The target is an acyl-CoA thioesterase from Eubacteriales.

Target sequence: MTPEQIREYFANDRYAALTGIEILEVRDEYAKTRIVVEDKHLNGNNVVMGGCIYTLADFTFALAANCGPSESITLNSSIVFNGPAKGKYLYAETEVIKNGRTICNFLVRVTDENERLIATATMVGYRTS

Starting minibinder sequence: GVEEKREFVDALPEALDFLALAHQIVVDEARRNGDLNYSPETQAALQSVEQSQASVSAMLEQAQRDLAEAERNQ

All structures and binding effects here are model predictions, and experiments might show otherwise.

## Design 1: positions 22 and 44

A22P + A44D in the binder is predicted to be strongly deleterious, and no reliable complex emerges. A22, in helix 1, rests against target I97, while A44, in helix 2, grazes target V80, N82, L117 and T120. Proline may disrupt the helix, and aspartate brings charge to a partly nonpolar patch. Either could be responsible.

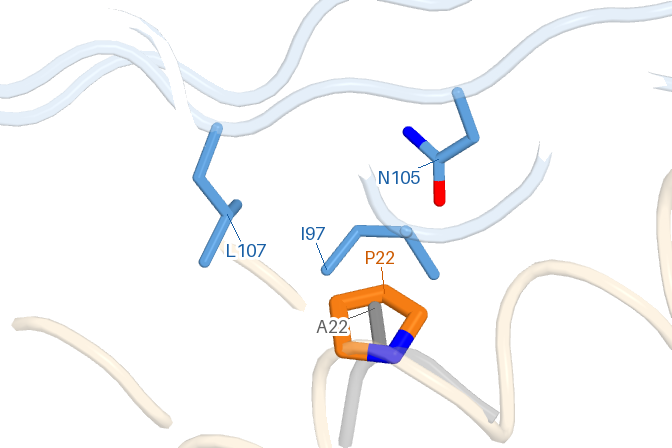
A22P overlaid on the earlier pose near target I97, N105 and L107, with the old side chain gray, the new one orange and target residues blue. The close-ups each come from a single predicted structure, whose polar contacts are dashed; some don't hold up in repeat predictions, and the text doesn't count them.

## Design 2: positions 41 and 52

With E41M + S52P, predicted affinity decreases sharply and the binding geometry becomes uncertain. Originally, E41 touches target L117, and S52 hydrogen bonds to target N76 and S78. Proline has no hydroxyl and strains a helix, making it the likelier cause.

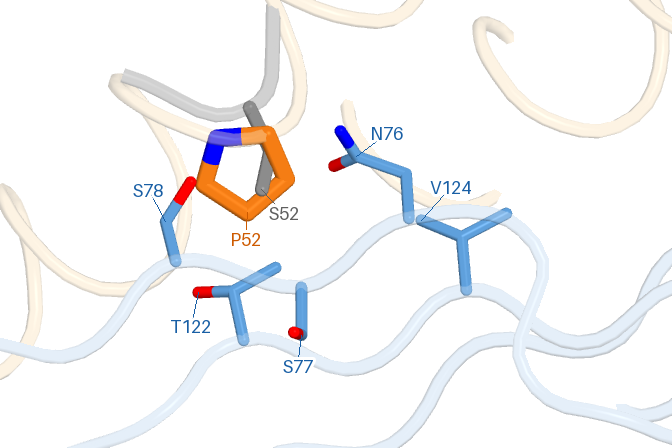
S52P overlaid on the earlier pose near target N76, S78 and T122.

## Design 3: positions 18 and 56

F18Q + V56M is expected to help, and both substitutions carry forward. Q18 keeps the phenylalanine's contacts with target K98, I103, C104 and N105, gives up G100, and adds hydrogen bonds to the backbone of I103 and N105. Exposed backbone at a strand edge plausibly suits an amide. Residue 56 meets target N76 before and after, though its contribution is not isolated.

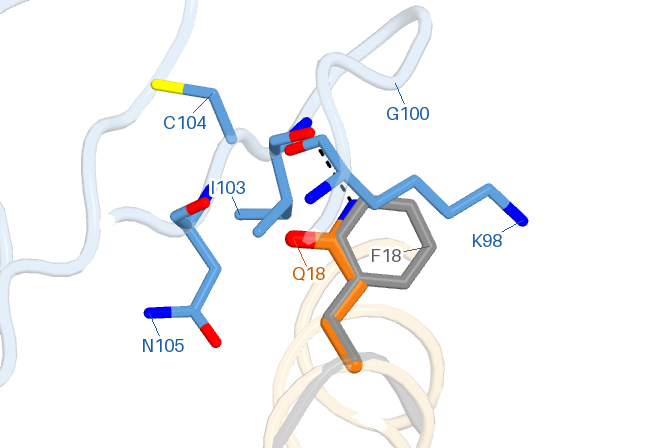
F18Q beside target K98, I103 and N105.

## Design 4: positions 8 and 25

F8Y + I25V is predicted to be neutral and is not kept. Y8 retains target L75 but loses Y126, and V25 reaches target I97 as isoleucine does. Binder A11 also loses target I103, so these contacts seem to allow some give.

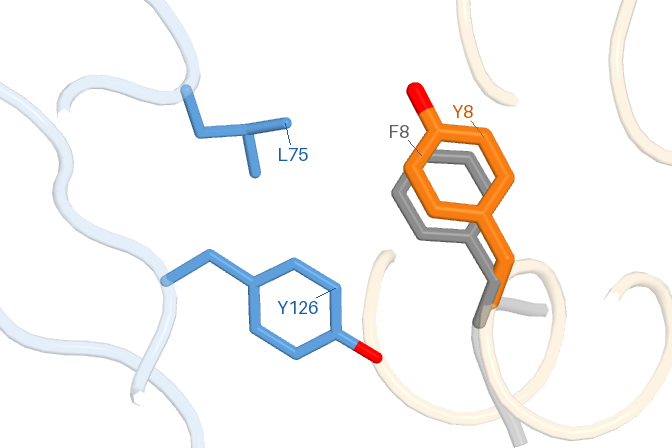
F8Y beside target L75 and Y126.

## Design 5: positions 19 and 25

Predicted affinity decreases with L19V + I25L. The shorter V19 only skims target V124, and L25 draws away from target I97, suggesting looser hydrophobic packing. On helix 2, hydrogen bonding to target S78 shifts from S52 to S48.

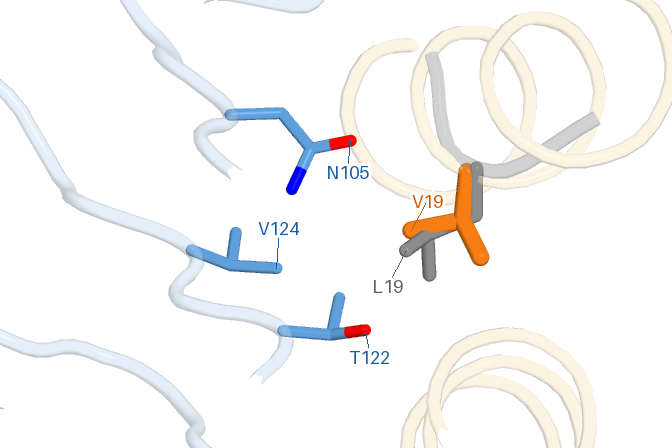
L19V beside target N105, T122 and V124.

## Design 6: positions 15 and 48

A15G + S48K is expected to hurt badly, leaving no dependable model of the complex. Glycine removes the methyl group that meets target I103 and favors a helix less. Lysine replaces a small hydroxyl bonded to target T122 with a long, charged chain that may not fit.

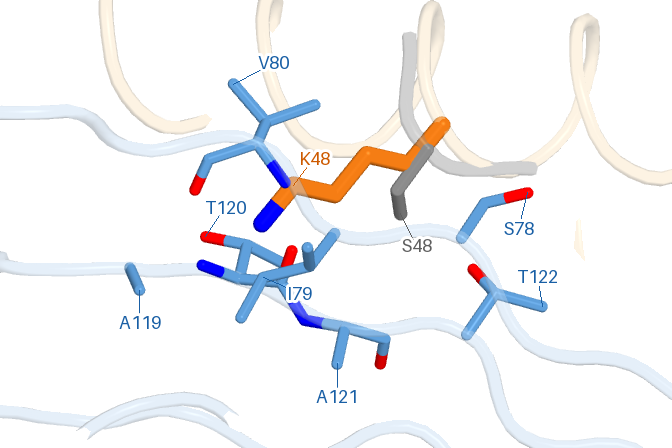
S48K overlaid on the earlier pose near target S78, V80 and T122.

## Design 7: positions 18 and 52

For Q18Y + S52P, the predicted effect is severely deleterious, with no trustworthy placement of the binder. Tyrosine removes the amide that bonds to the backbone of target I103 and N105. However, the similar phenylalanine is accommodated in the starting design, so suspicion again falls on proline and the loss of the S52 hydroxyl.

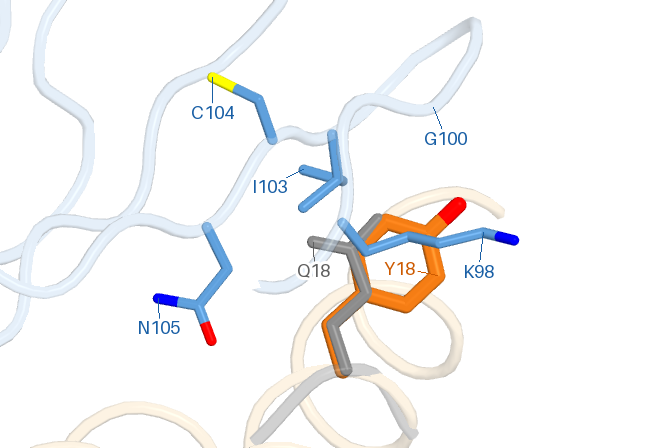
Q18Y beside target K98, I103 and N105.

## Design 8: positions 12 and 45

L12F + A45S brings a large decrease in predicted affinity, and the binder's position is unresolved. L12 only brushes target L75, as A45 does target T120 and T122. Such light contacts do not explain the result.

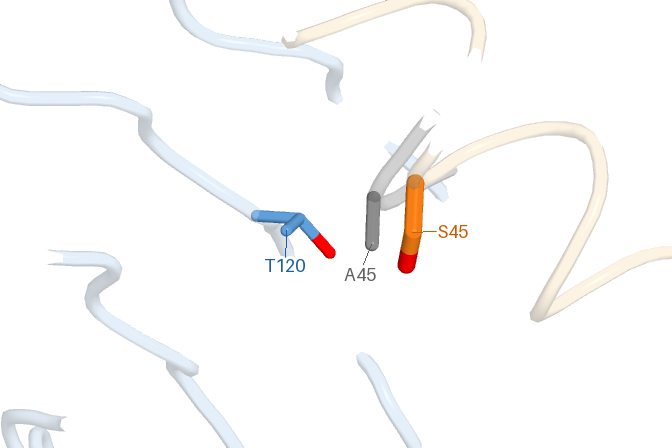
A45S overlaid on the earlier pose near target T120.

## Design 9: positions 18 and 25

Q18S + I25V leaves predicted affinity about the same, so the best design so far stands. Serine loses target I103 and C104 but hydrogen bonds to N105, suggesting that a smaller polar residue can serve here. V25 still meets target I97, while binder L21 loses target K98.

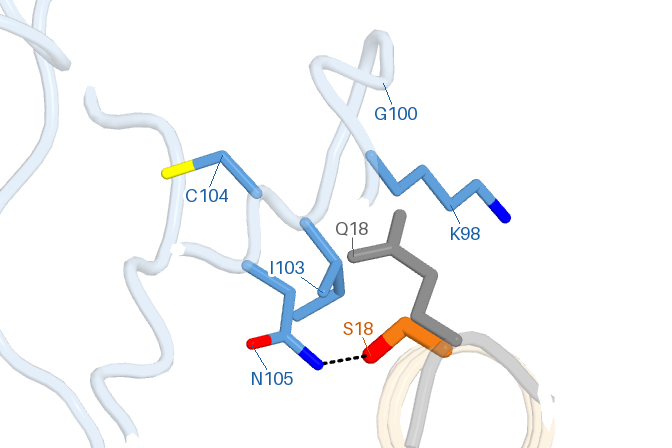
Q18S beside target K98, I103 and N105.

## Design 10: positions 45 and 51

A45I + Q51E is expected to hurt greatly, and no credible complex is obtained. Both original residues lie at the margin of contact, A45 by target T120 and T122, and Q51 by target S78, I79 and V80. Isoleucine may crowd the interface, or the new charge may be poorly accommodated.

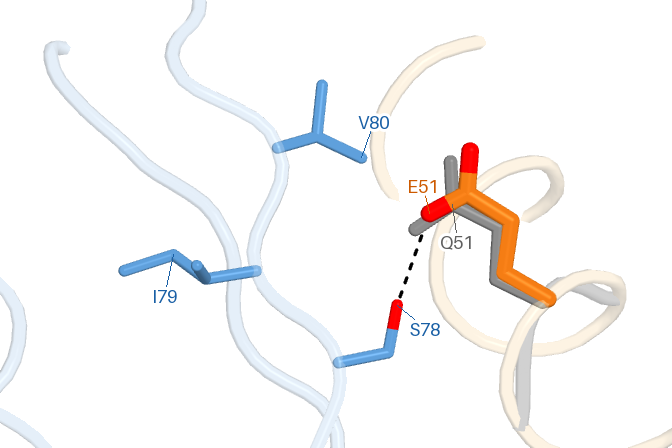
Q51E beside target S78, I79 and V80.

## Design 11: positions 15, 44 and 47

Predicted affinity decreases steeply with A15Q + A44G + Q47L, and the docking is uncertain. Glutamine may be too large where A15 meets target I103, and glycine may loosen helix 2. Leucine also replaces the Q47 contact with target V80, so the cause cannot be assigned.

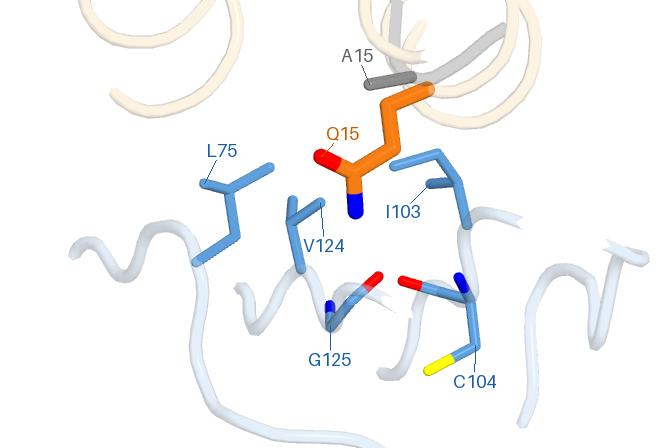
A15Q overlaid on the earlier pose near target L75, I103 and V124.

## Design 12: positions 22 and 29

A22Q + E29R is predicted to be beneficial and becomes the best design so far. Q22 keeps the contact with target I97 and adds hydrogen bonds to target N105 and T122. R29 forms a salt bridge with target E95, where glutamate has no steady partner. These gains apparently outweigh the loss of binder I25's contact with I97 and binder S55's hydrogen bond to target N76.

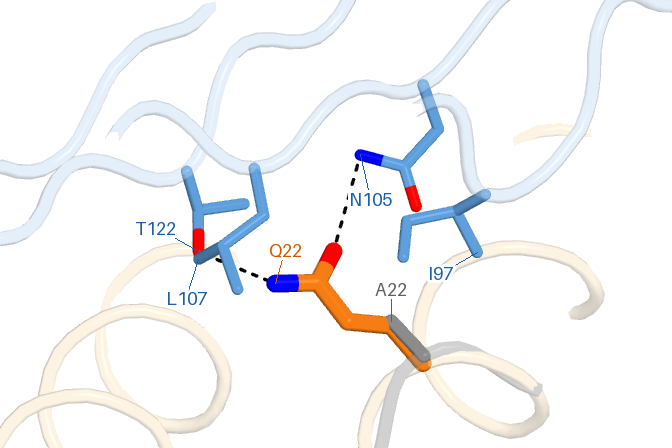
A22Q beside target I97, N105, L107 and T122.

## Design 13: positions 48 and 52

S48K + S52Y is predicted to be highly deleterious, with no convincing bound arrangement. The serines hydrogen bond to target T122, N76 and S78. Their short reach suggests that helix 2 lies too close to the strands to admit these larger side chains.

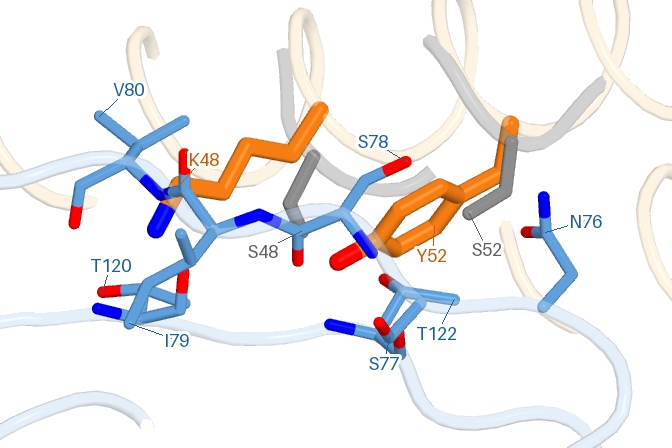
S52Y and S48K overlaid on the earlier pose near target N76, S78 and T122.

## Design 14: positions 40, 49 and 56

Predicted affinity increases with P40E + V49A + M56V, and all three are kept. The local contacts explain little: residue 40 still grazes target N82, residue 49 keeps its backbone hydrogen bond to target T122, and V56 keeps target N76 while losing L75. Elsewhere, binder Q22, E41 and A44 gain target L107, R109 and T120 respectively, although S52 loses T122. The helices may be settling differently.

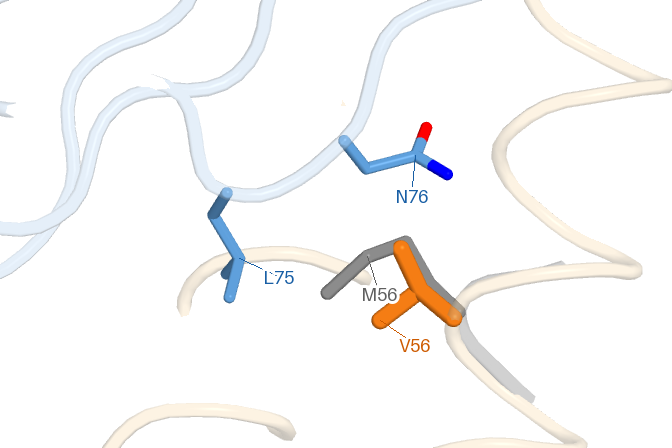
M56V beside target L75 and N76.

## Design 15: positions 22 and 29

Q22A + R29E, which restores the starting residues, is expected to hurt. Alanine keeps target I97 but loses L107 and the hydrogen bonds to N105 and T122. E29 faces target E95 with a like charge in place of the salt bridge. This supports the Q22 and R29 pair without separating their contributions.

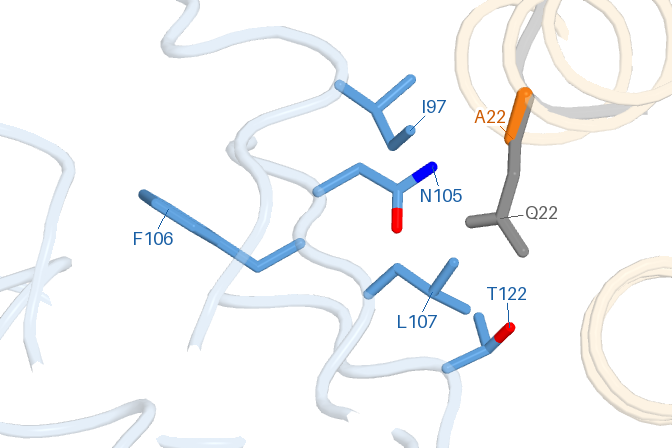
Q22A beside target I97, N105, L107 and T122.

## Design 16: positions 11 and 51

The predicted effect of A11Y + Q51M is deleterious. Y11 keeps target Y126 and trades I103 for T102, while M51 makes firmer contact with target S78. Binder F8 loses both L75 and Y126, perhaps because the new ring displaces that end of helix 1.

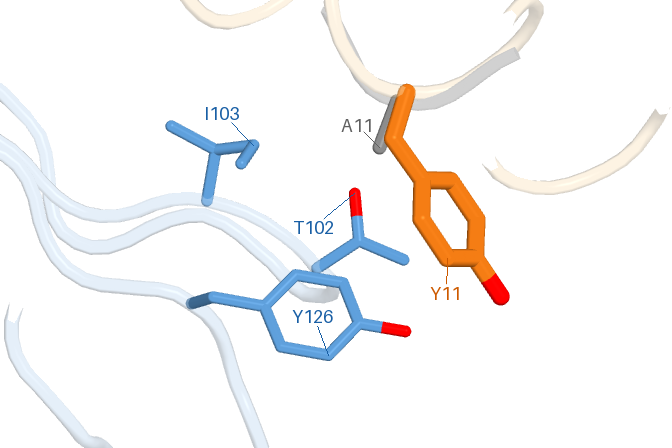
A11Y beside target T102, I103 and Y126.

## Design 17: positions 22 and 45

Q22F + A45S decreases predicted affinity. Phenylalanine covers target I97, L107 and T122 but cannot form the glutamine's hydrogen bonds. S45 weakens the alanine's contact with L107, and binder A49 loses its backbone bond to T122. Nonpolar bulk seems a poor exchange for these interactions.

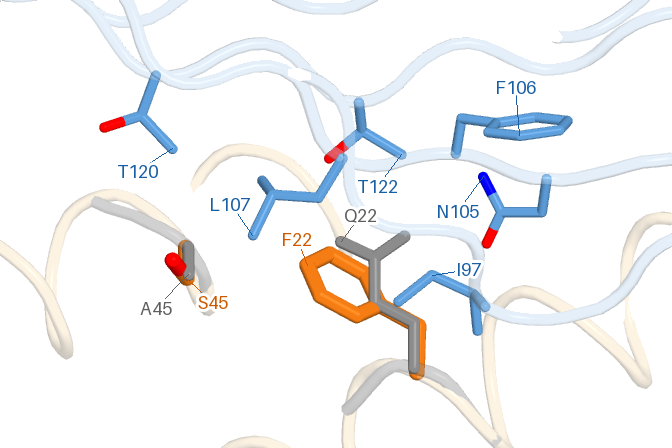
Q22F and A45S beside target N105, L107, T120 and T122.

## Design 18: positions 22 and 48

Q22W + S48T is expected to hurt. Tryptophan touches target E95, I97 and L107 but loses the hydrogen bonds to N105 and T122. Nearby, binder Q18 loses its bond to the N105 backbone and L21 loses I97. T48 preserves the bond to T122 and adds target I79 and V80, so tryptophan looks the likelier cause.

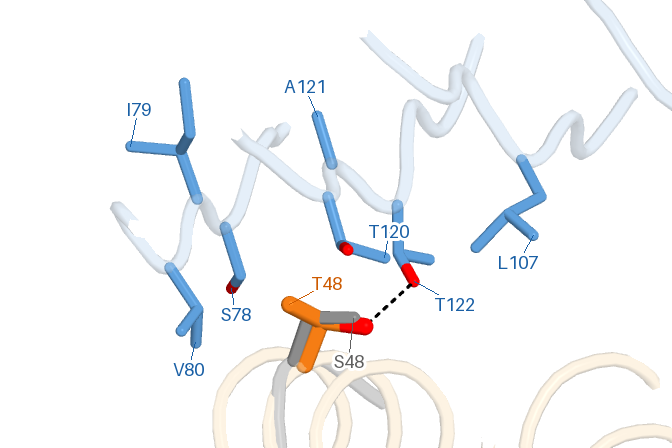
S48T beside target S78, I79, V80 and T122.

## What the predictions favor

The best design overall is design 14, which carries F18Q + A22Q + E29R + P40E + V49A relative to the start. Its predicted affinity is much higher, and its interface is modelled with confidence.

Final sequence: GVEEKREFVDALPEALDQLALQHQIVVDRARRNGDLNYSEETQAALQSAEQSQASVSAMLEQAQRDLAEAERNQ

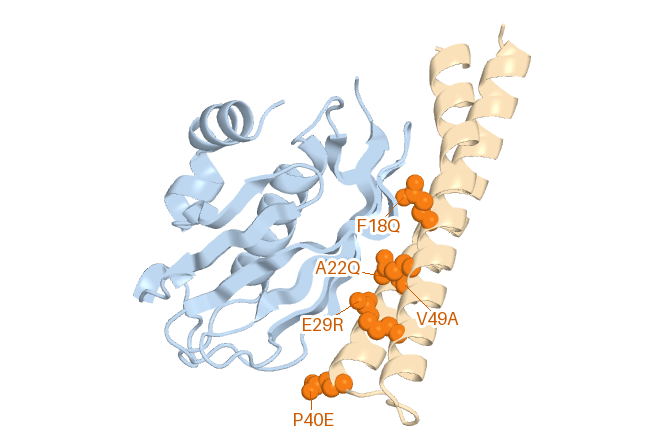
The final complex, with the target pale blue, the binder pale orange and side chains that differ from the start as orange spheres.

On helix 1, the predictions favor hydrogen-bonding side chains at 18 and 22, facing target I103, N105 and T122. Glutamine suits both, and serine appears tolerable at 18. A positive charge at 29 complements target E95. Around these, F8, L19 and L21 supply hydrophobic contact with target L75, Y126, V124 and I97, while alanines at 11 and 15 fit against I103.

On helix 2, they favor small residues near the strands: serines at 48 and 52 to bond with target T122, N76 and S78, and alanines at 44, 45 and 49. E41 pairs with target R109, and V56 and M59 cover target N76 and L75.

The substitutions to avoid are proline or glycine within the contacting helices, bulky side chains at 11, 15, 45, 48 or 52, aromatic rings at 22 and a negative charge at 29. Because every design combines substitutions, these single-position preferences remain inferences.